User: The target is a TIGR04076 family protein from the Asgard group.

Target sequence: MAKVKVTVIKKFKSKDVFGEDYKNPKGEIIPECPVFQEGQVLISKDGEKPEGFCGFGWRTIQPEAMVLAFGGNFWESWTEPGTMYVACPDGIRPVCFKLERIEE

Starting minibinder: DEVEELLDELEAIASSDSQRSFVRAMRRMYRYYKRTGSKSFLALLKEAAERVNAYNWGFQPKDEEELRAARRLFRRLIRAIERVLAQ

Predicted starting complex, target first:
Amino acid sequence: MAKVKVTVIKKFKSKDVFGEDYKNPKGEIIPECPVFQEGQVLISKDGEKPEGFCGFGWRTIQPEAMVLAFGGNFWESWTEPGTMYVACPDGIRPVCFKLERIEE
Amino acid sequence: DEVEELLDELEAIASSDSQRSFVRAMRRMYRYYKRTGSKSFLALLKEAAERVNAYNWGFQPKDEEELRAARRLFRRLIRAIERVLAQ
């Protein structure tokens, strides 16, 4: 199976989603994802979660990554062959990723 | 093999290159499961059949007839995969 390159293309601040910083019920400000930086690149090998990728996000995007890894493409007028765009499930401060099939 | 037969039927109704590539990728995933015994990989195939197919059939069917045929086949495929997972 092919490797899949994951690129962090955009981090949204909670302020971007709500118009102001999100405060949790304890009054703490939750500003942005602490795991990823924009432009960061991670590689999935053998369909496994890349080192440093959060398990919450990976569980959501892994099926798309696996279809890519096995040579599958998506809707031809949606993305280029070997490419998909996905987001983590964080509805407060989401992160968007580009997935690219690359050679073994 | 019921999963292989259903994948053959899905490939036969595919009307675009992306739909055919998606079915072929699912077949390769299933064959990887058969070679390795990885139940976690078979679970990923089930998720592909449950929701990822939408990029190819949910948004880009040739017509309503193809969409209905694909939906029936994916339901049968999902159930066939579930039977294998239960073993």
């Amino acid at each position: 199976m092919a490797k899949v390159k994951v690129t962090v293309i955009k981090k949204f601040k909670s302020k971007d989603v709500f118009g102001e910083d999100y405060k949790n019920p304890k009054g703490e400000i939750i500003p942005e994802c602490p795991v990823f930086q924009e432009g960061q690149v991670l590689i999935s090998k053998d369909g496994e979660k890349p080192e440093g990728f959060c398990g919450f996000g990976w569980r959501t995007i892994q099926p798309e990554a696996m279809v890519l890894a096995f040579g599958g493409n998506f809707w031809e007028s949606w993305t280029e062959p070997g490419t998909m765009y996905v987001a983590c499930p964080d509805g407060i401060r989401p992160v968007c990723f580009k997935l690219e099939r690359i050679e073994e | 093999d019921e999963v292989e037969e259903l994948l053959d039927e899905l490939e036969a109704i595919a009307s675009s290159d992306s739909q055919r590539s998606f079915v072929r990728a699912m077949r390769r995933m299933y064959r990887y499961y058969k070679r390795t015994g990885s139940k976690s990989f078979l679970a990923l195939l089930k998720e592909a059949a449950e929701r990822v197919n939408a990029y190819n059939w949910g948004f880009q069917p040739k017509d309503e007839e193809e969409l209905r045929a694909a939906r029936r086949l994916f339901r049968r495929l999902i159930r066939a995969i579930e039977r294998v997972l239960a073993q």

Advisor: All structures and binding effects here are computed, not measured.

User: How does L to I at position 44 of the binder fare?

Advisor: L44, in helix 3, touches target Q62. Predicted affinity rises, making this mutant the reference for further replacements. I44 also reaches target P63 and M66, so its branching probably fits this largely nonpolar patch better.

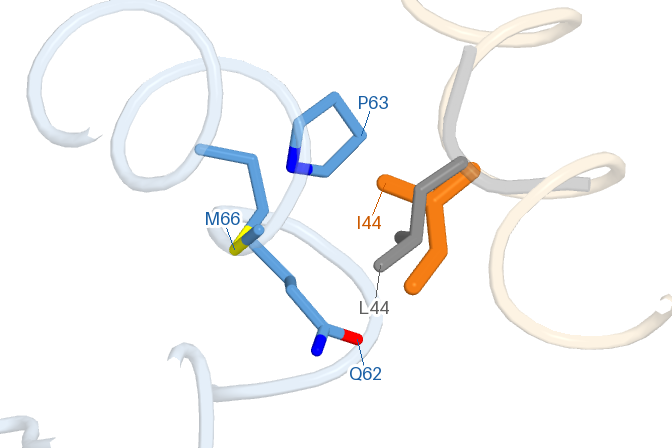
L to I at position 44, with the old side chain gray, the new one orange, and target Q62, P63 and M66 blue. These views use one predicted model apiece and draw its polar contacts as dashes; the description keeps to bonds found in a majority of the models.

User: What about S to A at position 16 with Y to E at position 55?

Advisor: Loop residue S16 grazes target E76, while Y55, in helix 3, lies against target F74 and M84. Predicted affinity falls sharply. Neither new residue holds a contact; lost aromatic packing is a plausible cause.

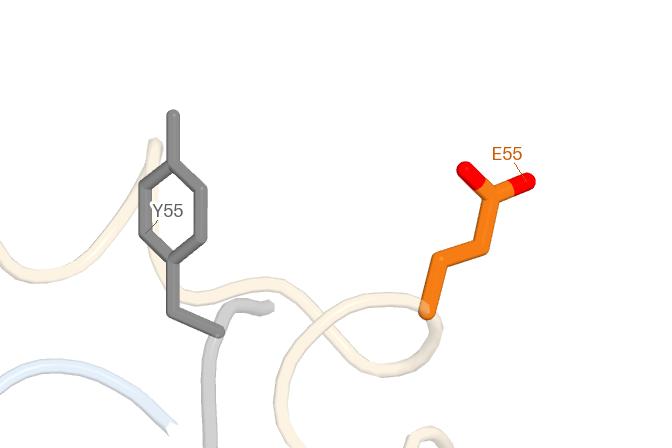
Y to E at position 55, with the old binder overlaid on the new pose.

User: And S to N at position 21 with E to F at position 47?

Advisor: S21, in helix 2, hydrogen-bonds to target N73's backbone, and E47, in helix 3, touches target P63. The mutant is predicted to bind far worse. F47 retains that contact, but N21 bonds to target G71 instead, possibly unsettling helix 2.

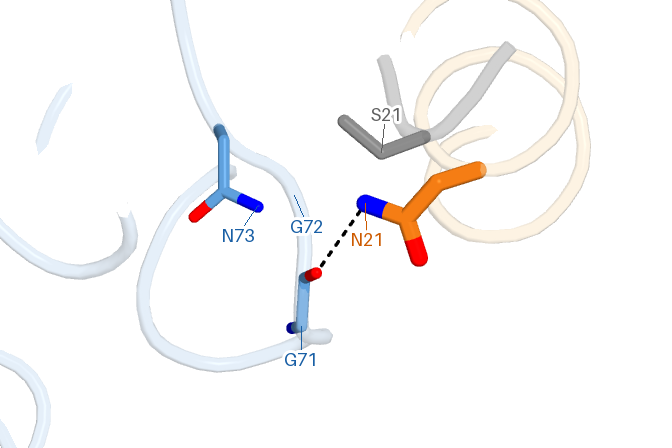
S to N at position 21, beside target G71, G72 and N73.

User: R to L at position 28 with V to A at position 84?

Advisor: R28, in helix 2, rests against target F70 and hydrogen-bonds to its backbone; V84 lies outside the interface. The pair is expected to hurt. L28 keeps the packing but cannot make the bond, which likely matters.

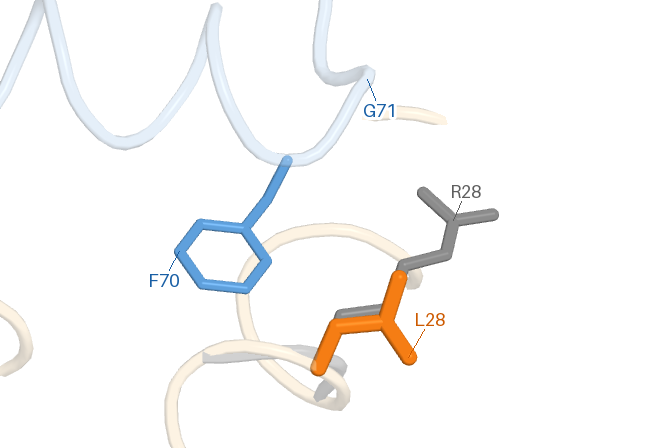
R to L at position 28, near target F70 and G71.

User: How about Y to L at position 55 with N to Q at position 56?

Advisor: Both original residues touch target F74, and N56 hydrogen-bonds to target N73's backbone. Predicted affinity falls. The replacements only brush target W75, suggesting their shapes fit this loop poorly.

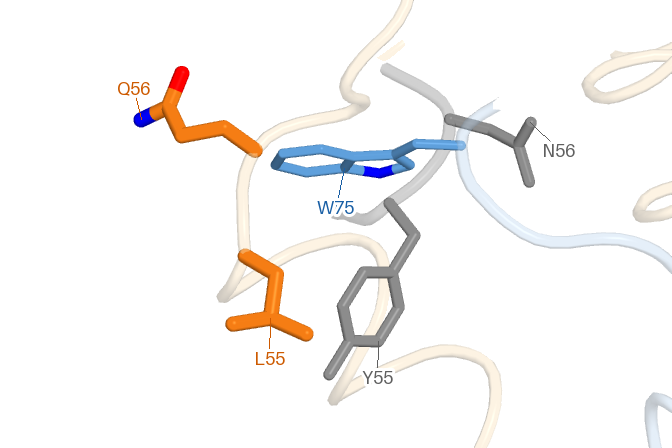
Y to L at position 55 and N to Q at position 56, near target W75, with the old binder overlaid on the new pose.

User: What does M to Y at position 29 do?

Advisor: M29, in helix 2, nestles against target M66, V67 and F70. This mutant is a much poorer predicted binder. It cannot be placed reliably; perhaps the rigid ring crowds a space that flexible methionine fits.

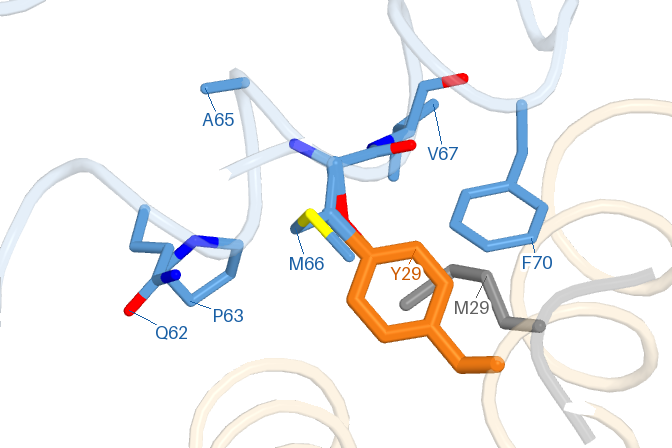
M to Y at position 29, with target M66, V67 and F70.

User: And S to K at position 18?

Advisor: S18, in helix 2, touches target F74, W75 and E76, hydrogen-bonding with F74 and E76. Predicted affinity falls steeply. K18 still touches W75 and E76 but loses the bond to F74's backbone, a likely cost.

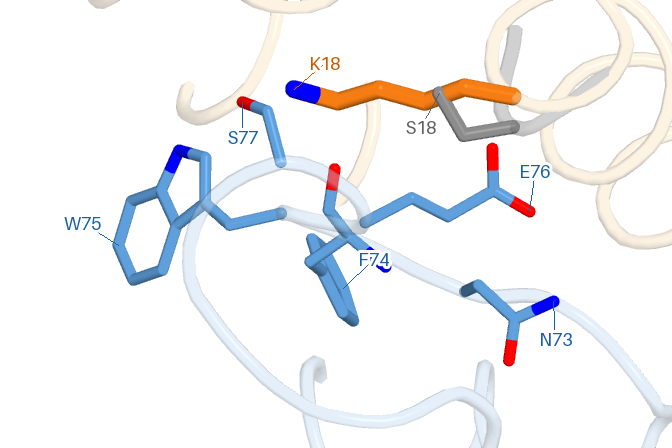
S to K at position 18, beside target F74, W75 and E76.

User: F to L at position 41 with Y to F at position 55?

Advisor: F41, in helix 3, meets target M66 and F70; Y55 meets target F74 and M84. The mutant is predicted to bind worse. L41 keeps only M66 and F55 disengages, so reach at 41 or the hydroxyl at 55 may matter.

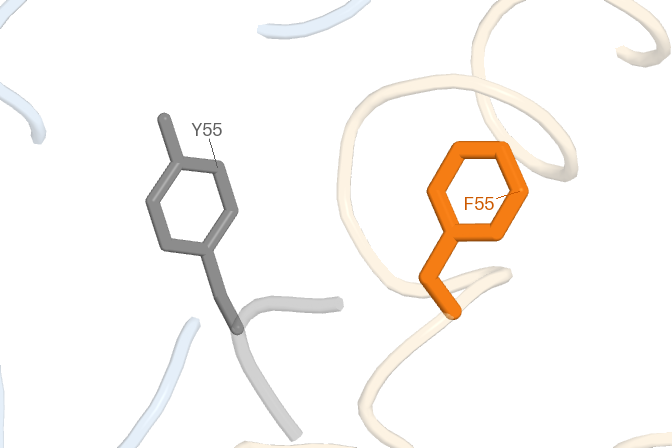
Y to F at position 55, with the old binder overlaid on the new pose.

User: What about I to K at position 44 with V to A at position 52?

Advisor: Along helix 3, I44 contacts target Q62, P63 and M66, and V52 contacts target P63, E64 and F74. These replacements are expected to hurt badly. K44 retains only Q62 and A52 nothing steady, suggesting too little nonpolar packing.

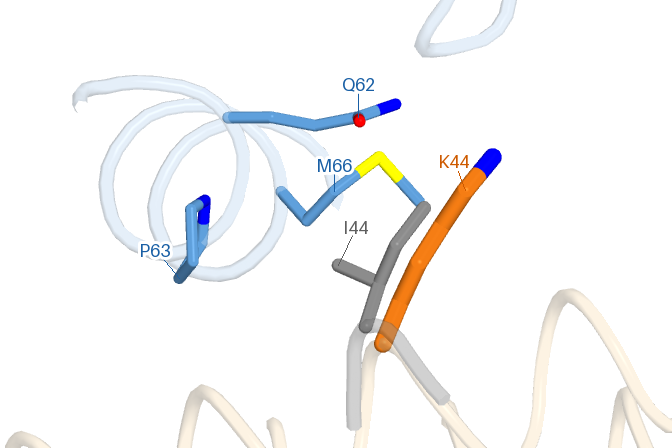
I to K at position 44, near target Q62, P63 and M66.

User: R to I at position 51 with Q to Y at position 60?

Advisor: R51 forms a salt bridge with target E64 and hydrogen-bonds to target T60's backbone; loop residue Q60 hydrogen-bonds to target W75. Predicted affinity falls greatly. I51 touches target P63 and Y60 touches W75, apparently poor compensation for those polar links.

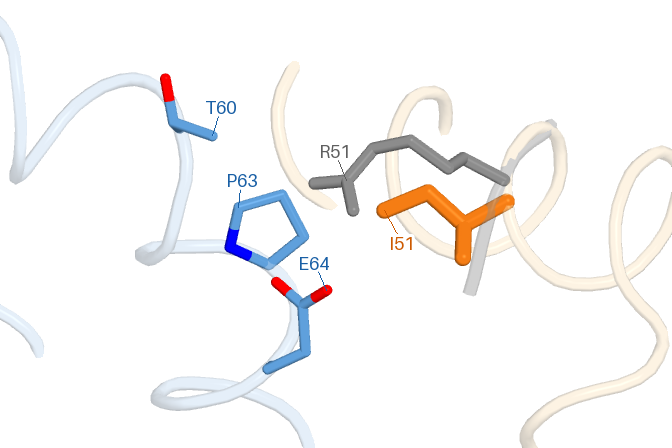
R to I at position 51, with target T60, P63 and E64.

User: How does S to N at position 18 fare?

Advisor: S18 sits against target F74, W75 and E76. The mutant is a poorer predicted binder. N18 keeps the F74 backbone bond and adds target N73, but losing the W75 contact and E76 bond may outweigh that.

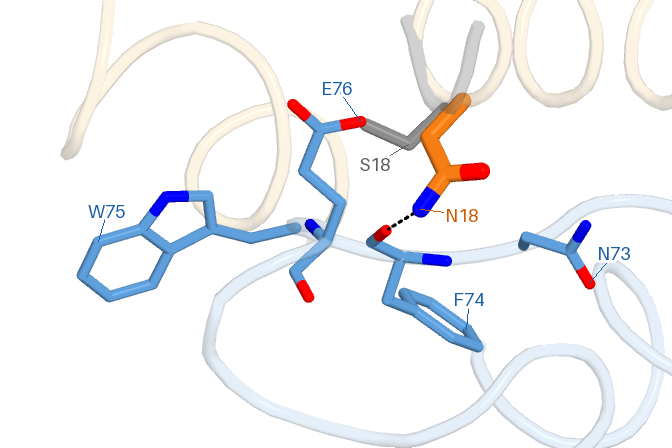
S to N at position 18, beside target N73 through E76.

User: A to M at position 25 with V to M at position 52?

Advisor: A25, in helix 2, touches target F70; V52 touches target P63, E64 and F74. This mutant is predicted to bind much worse. M25 adds target V67 and G72, while M52 keeps only F74. Binder S18 and S21 each lose a hydrogen bond, suggesting crowding.

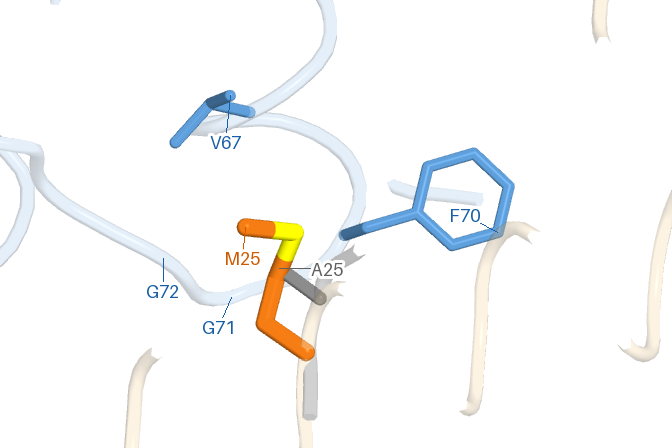
A to M at position 25, near target V67, F70 and G72.

User: And F to V at position 22 with F to M at position 41?

Advisor: F22, in helix 2, contacts target V67, and F41 contacts target M66 and F70. Predicted affinity rises, and both replacements enter the reference. Those contacts persist, and V22 adds target G72 and N73. Valine may settle closer to that loop, though either replacement could be responsible.

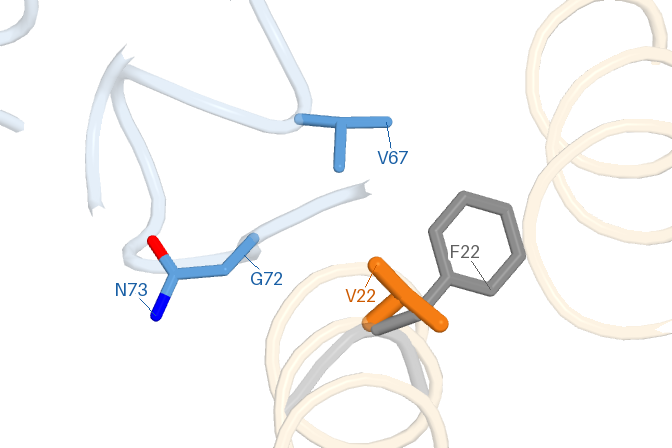
F to V at position 22, with target V67, G72 and N73.

User: S to R at position 18 with L to R at position 67?

Advisor: S18 now contacts only target E76; L67, in helix 4, has no steady target partner. The pair is expected to help and joins the reference. R18 lies against target N73, F74, E76 and P81 and hydrogen-bonds to the backbones of target F74, W75 and T79. R67 stays outside the interface. Arginine's multiple donors plausibly grip the loop as lysine cannot, although its effect is not isolated.

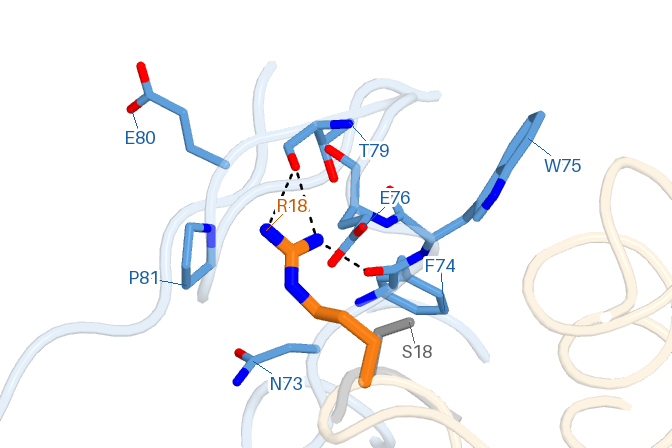
S to R at position 18, among target F74, W75, T79 and P81.

User: What about S to K at position 21 with M to S at position 29?

Advisor: S21 bonds to target N73's backbone, and M29 touches target M66 and F70. Predicted affinity falls sharply. No dependable pose emerges, so contacts cannot explain the result.

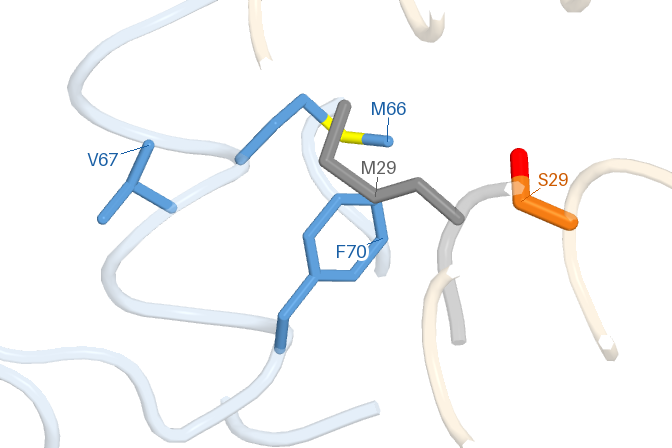
M to S at position 29, with target M66, V67 and F70.

User: And R to V at position 28?

Advisor: R28 both touches and hydrogen-bonds to target F70. The replacement is expected to hurt greatly. Like leucine, valine keeps only the packing. Binder Y32 and M41 also lose F70, suggesting arginine steadies the whole patch.

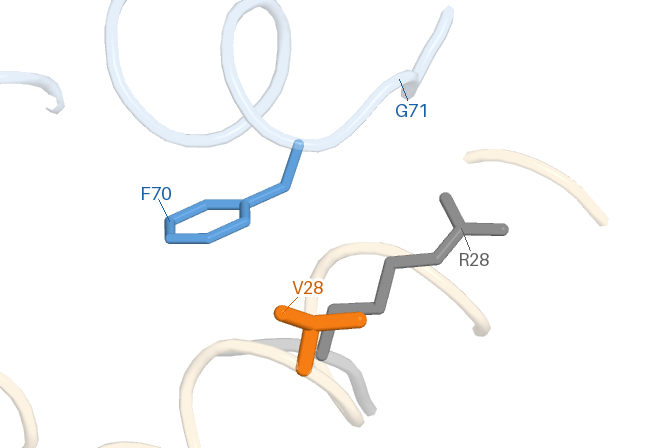
R to V at position 28, beside target F70 and G71.

User: A to N at position 25 with M to Y at position 29?

Advisor: Both original residues touch target F70, and M29 also meets target M66. The mutant is a far poorer predicted binder. N25 adds target M1 and a bond to F70's backbone, but the pose shifts and binder R18 loses its bonds to target F74 and W75. Extra bulk probably displaces the helix.

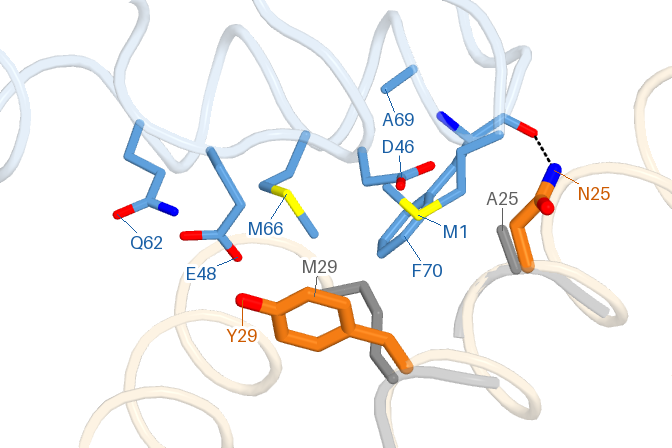
A to N at position 25 and M to Y at position 29, near target M1, M66 and F70, with the old binder overlaid on the new pose.

User: S to A at position 21 with R to S at position 51?

Advisor: S21 bonds to target N73, and R51 to target T60 and E64. Predicted affinity falls steeply. Neither replacement holds a contact, consistent with one or both polar anchors mattering.

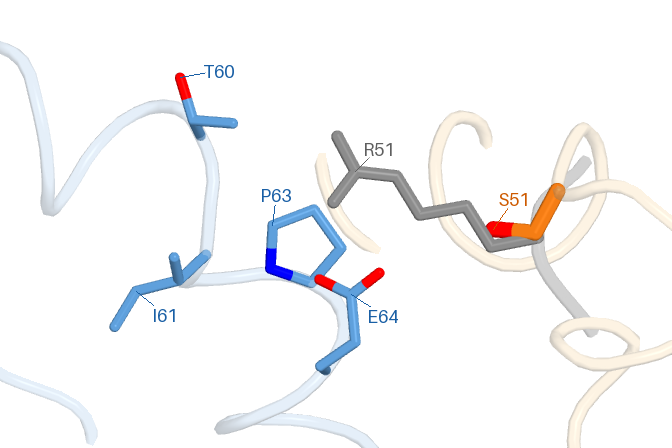
R to S at position 51, near target T60, P63 and E64.

User: Which design is best overall, and what does this target want?

Advisor: The best carries L to I at position 44, F to V at position 22, F to M at position 41, S to R at position 18 and L to R at position 67. It is predicted to bind far better than the start.

Final sequence: DEVEELLDELEAIASSDRQRSVVRAMRRMYRYYKRTGSKSMLAILKEAAERVNAYNWGFQPKDEEERRAARRLFRRLIRAIERVLAQ

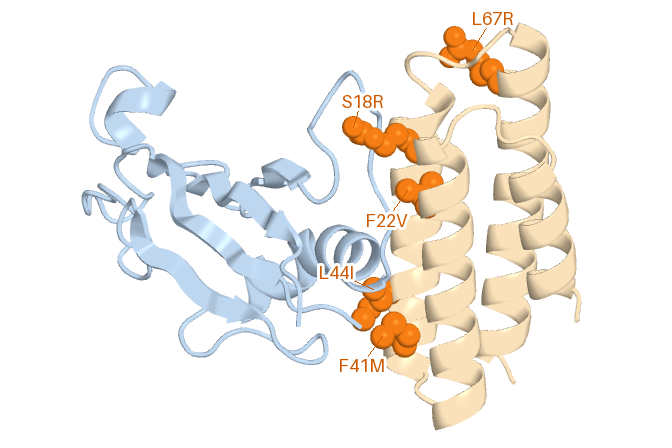
The final complex, with the target pale blue, the binder pale orange and replaced side chains as orange spheres.

The predictions favor fitted nonpolar side chains along the target helix from Q62 to F70: binder I44, flexible M29 and M41, and small A25, with V22 at the adjoining loop. They also favor polar anchors, largely to the target backbone: binder R18 across the loop from F74 to T79, S21 and N56 at target N73, R28 at target F70, and R51 at target T60 and acidic E64. Binder Y55 supplies a ring for target F74 and M84 and a hydroxyl for E64.

They disfavor tyrosine at binder position 29, lysine or asparagine at 18, and nonpolar residues at 28. Paired replacements also argue against enlarging A25, putting charge at 44, or replacing S21, R51, V52 or Y55.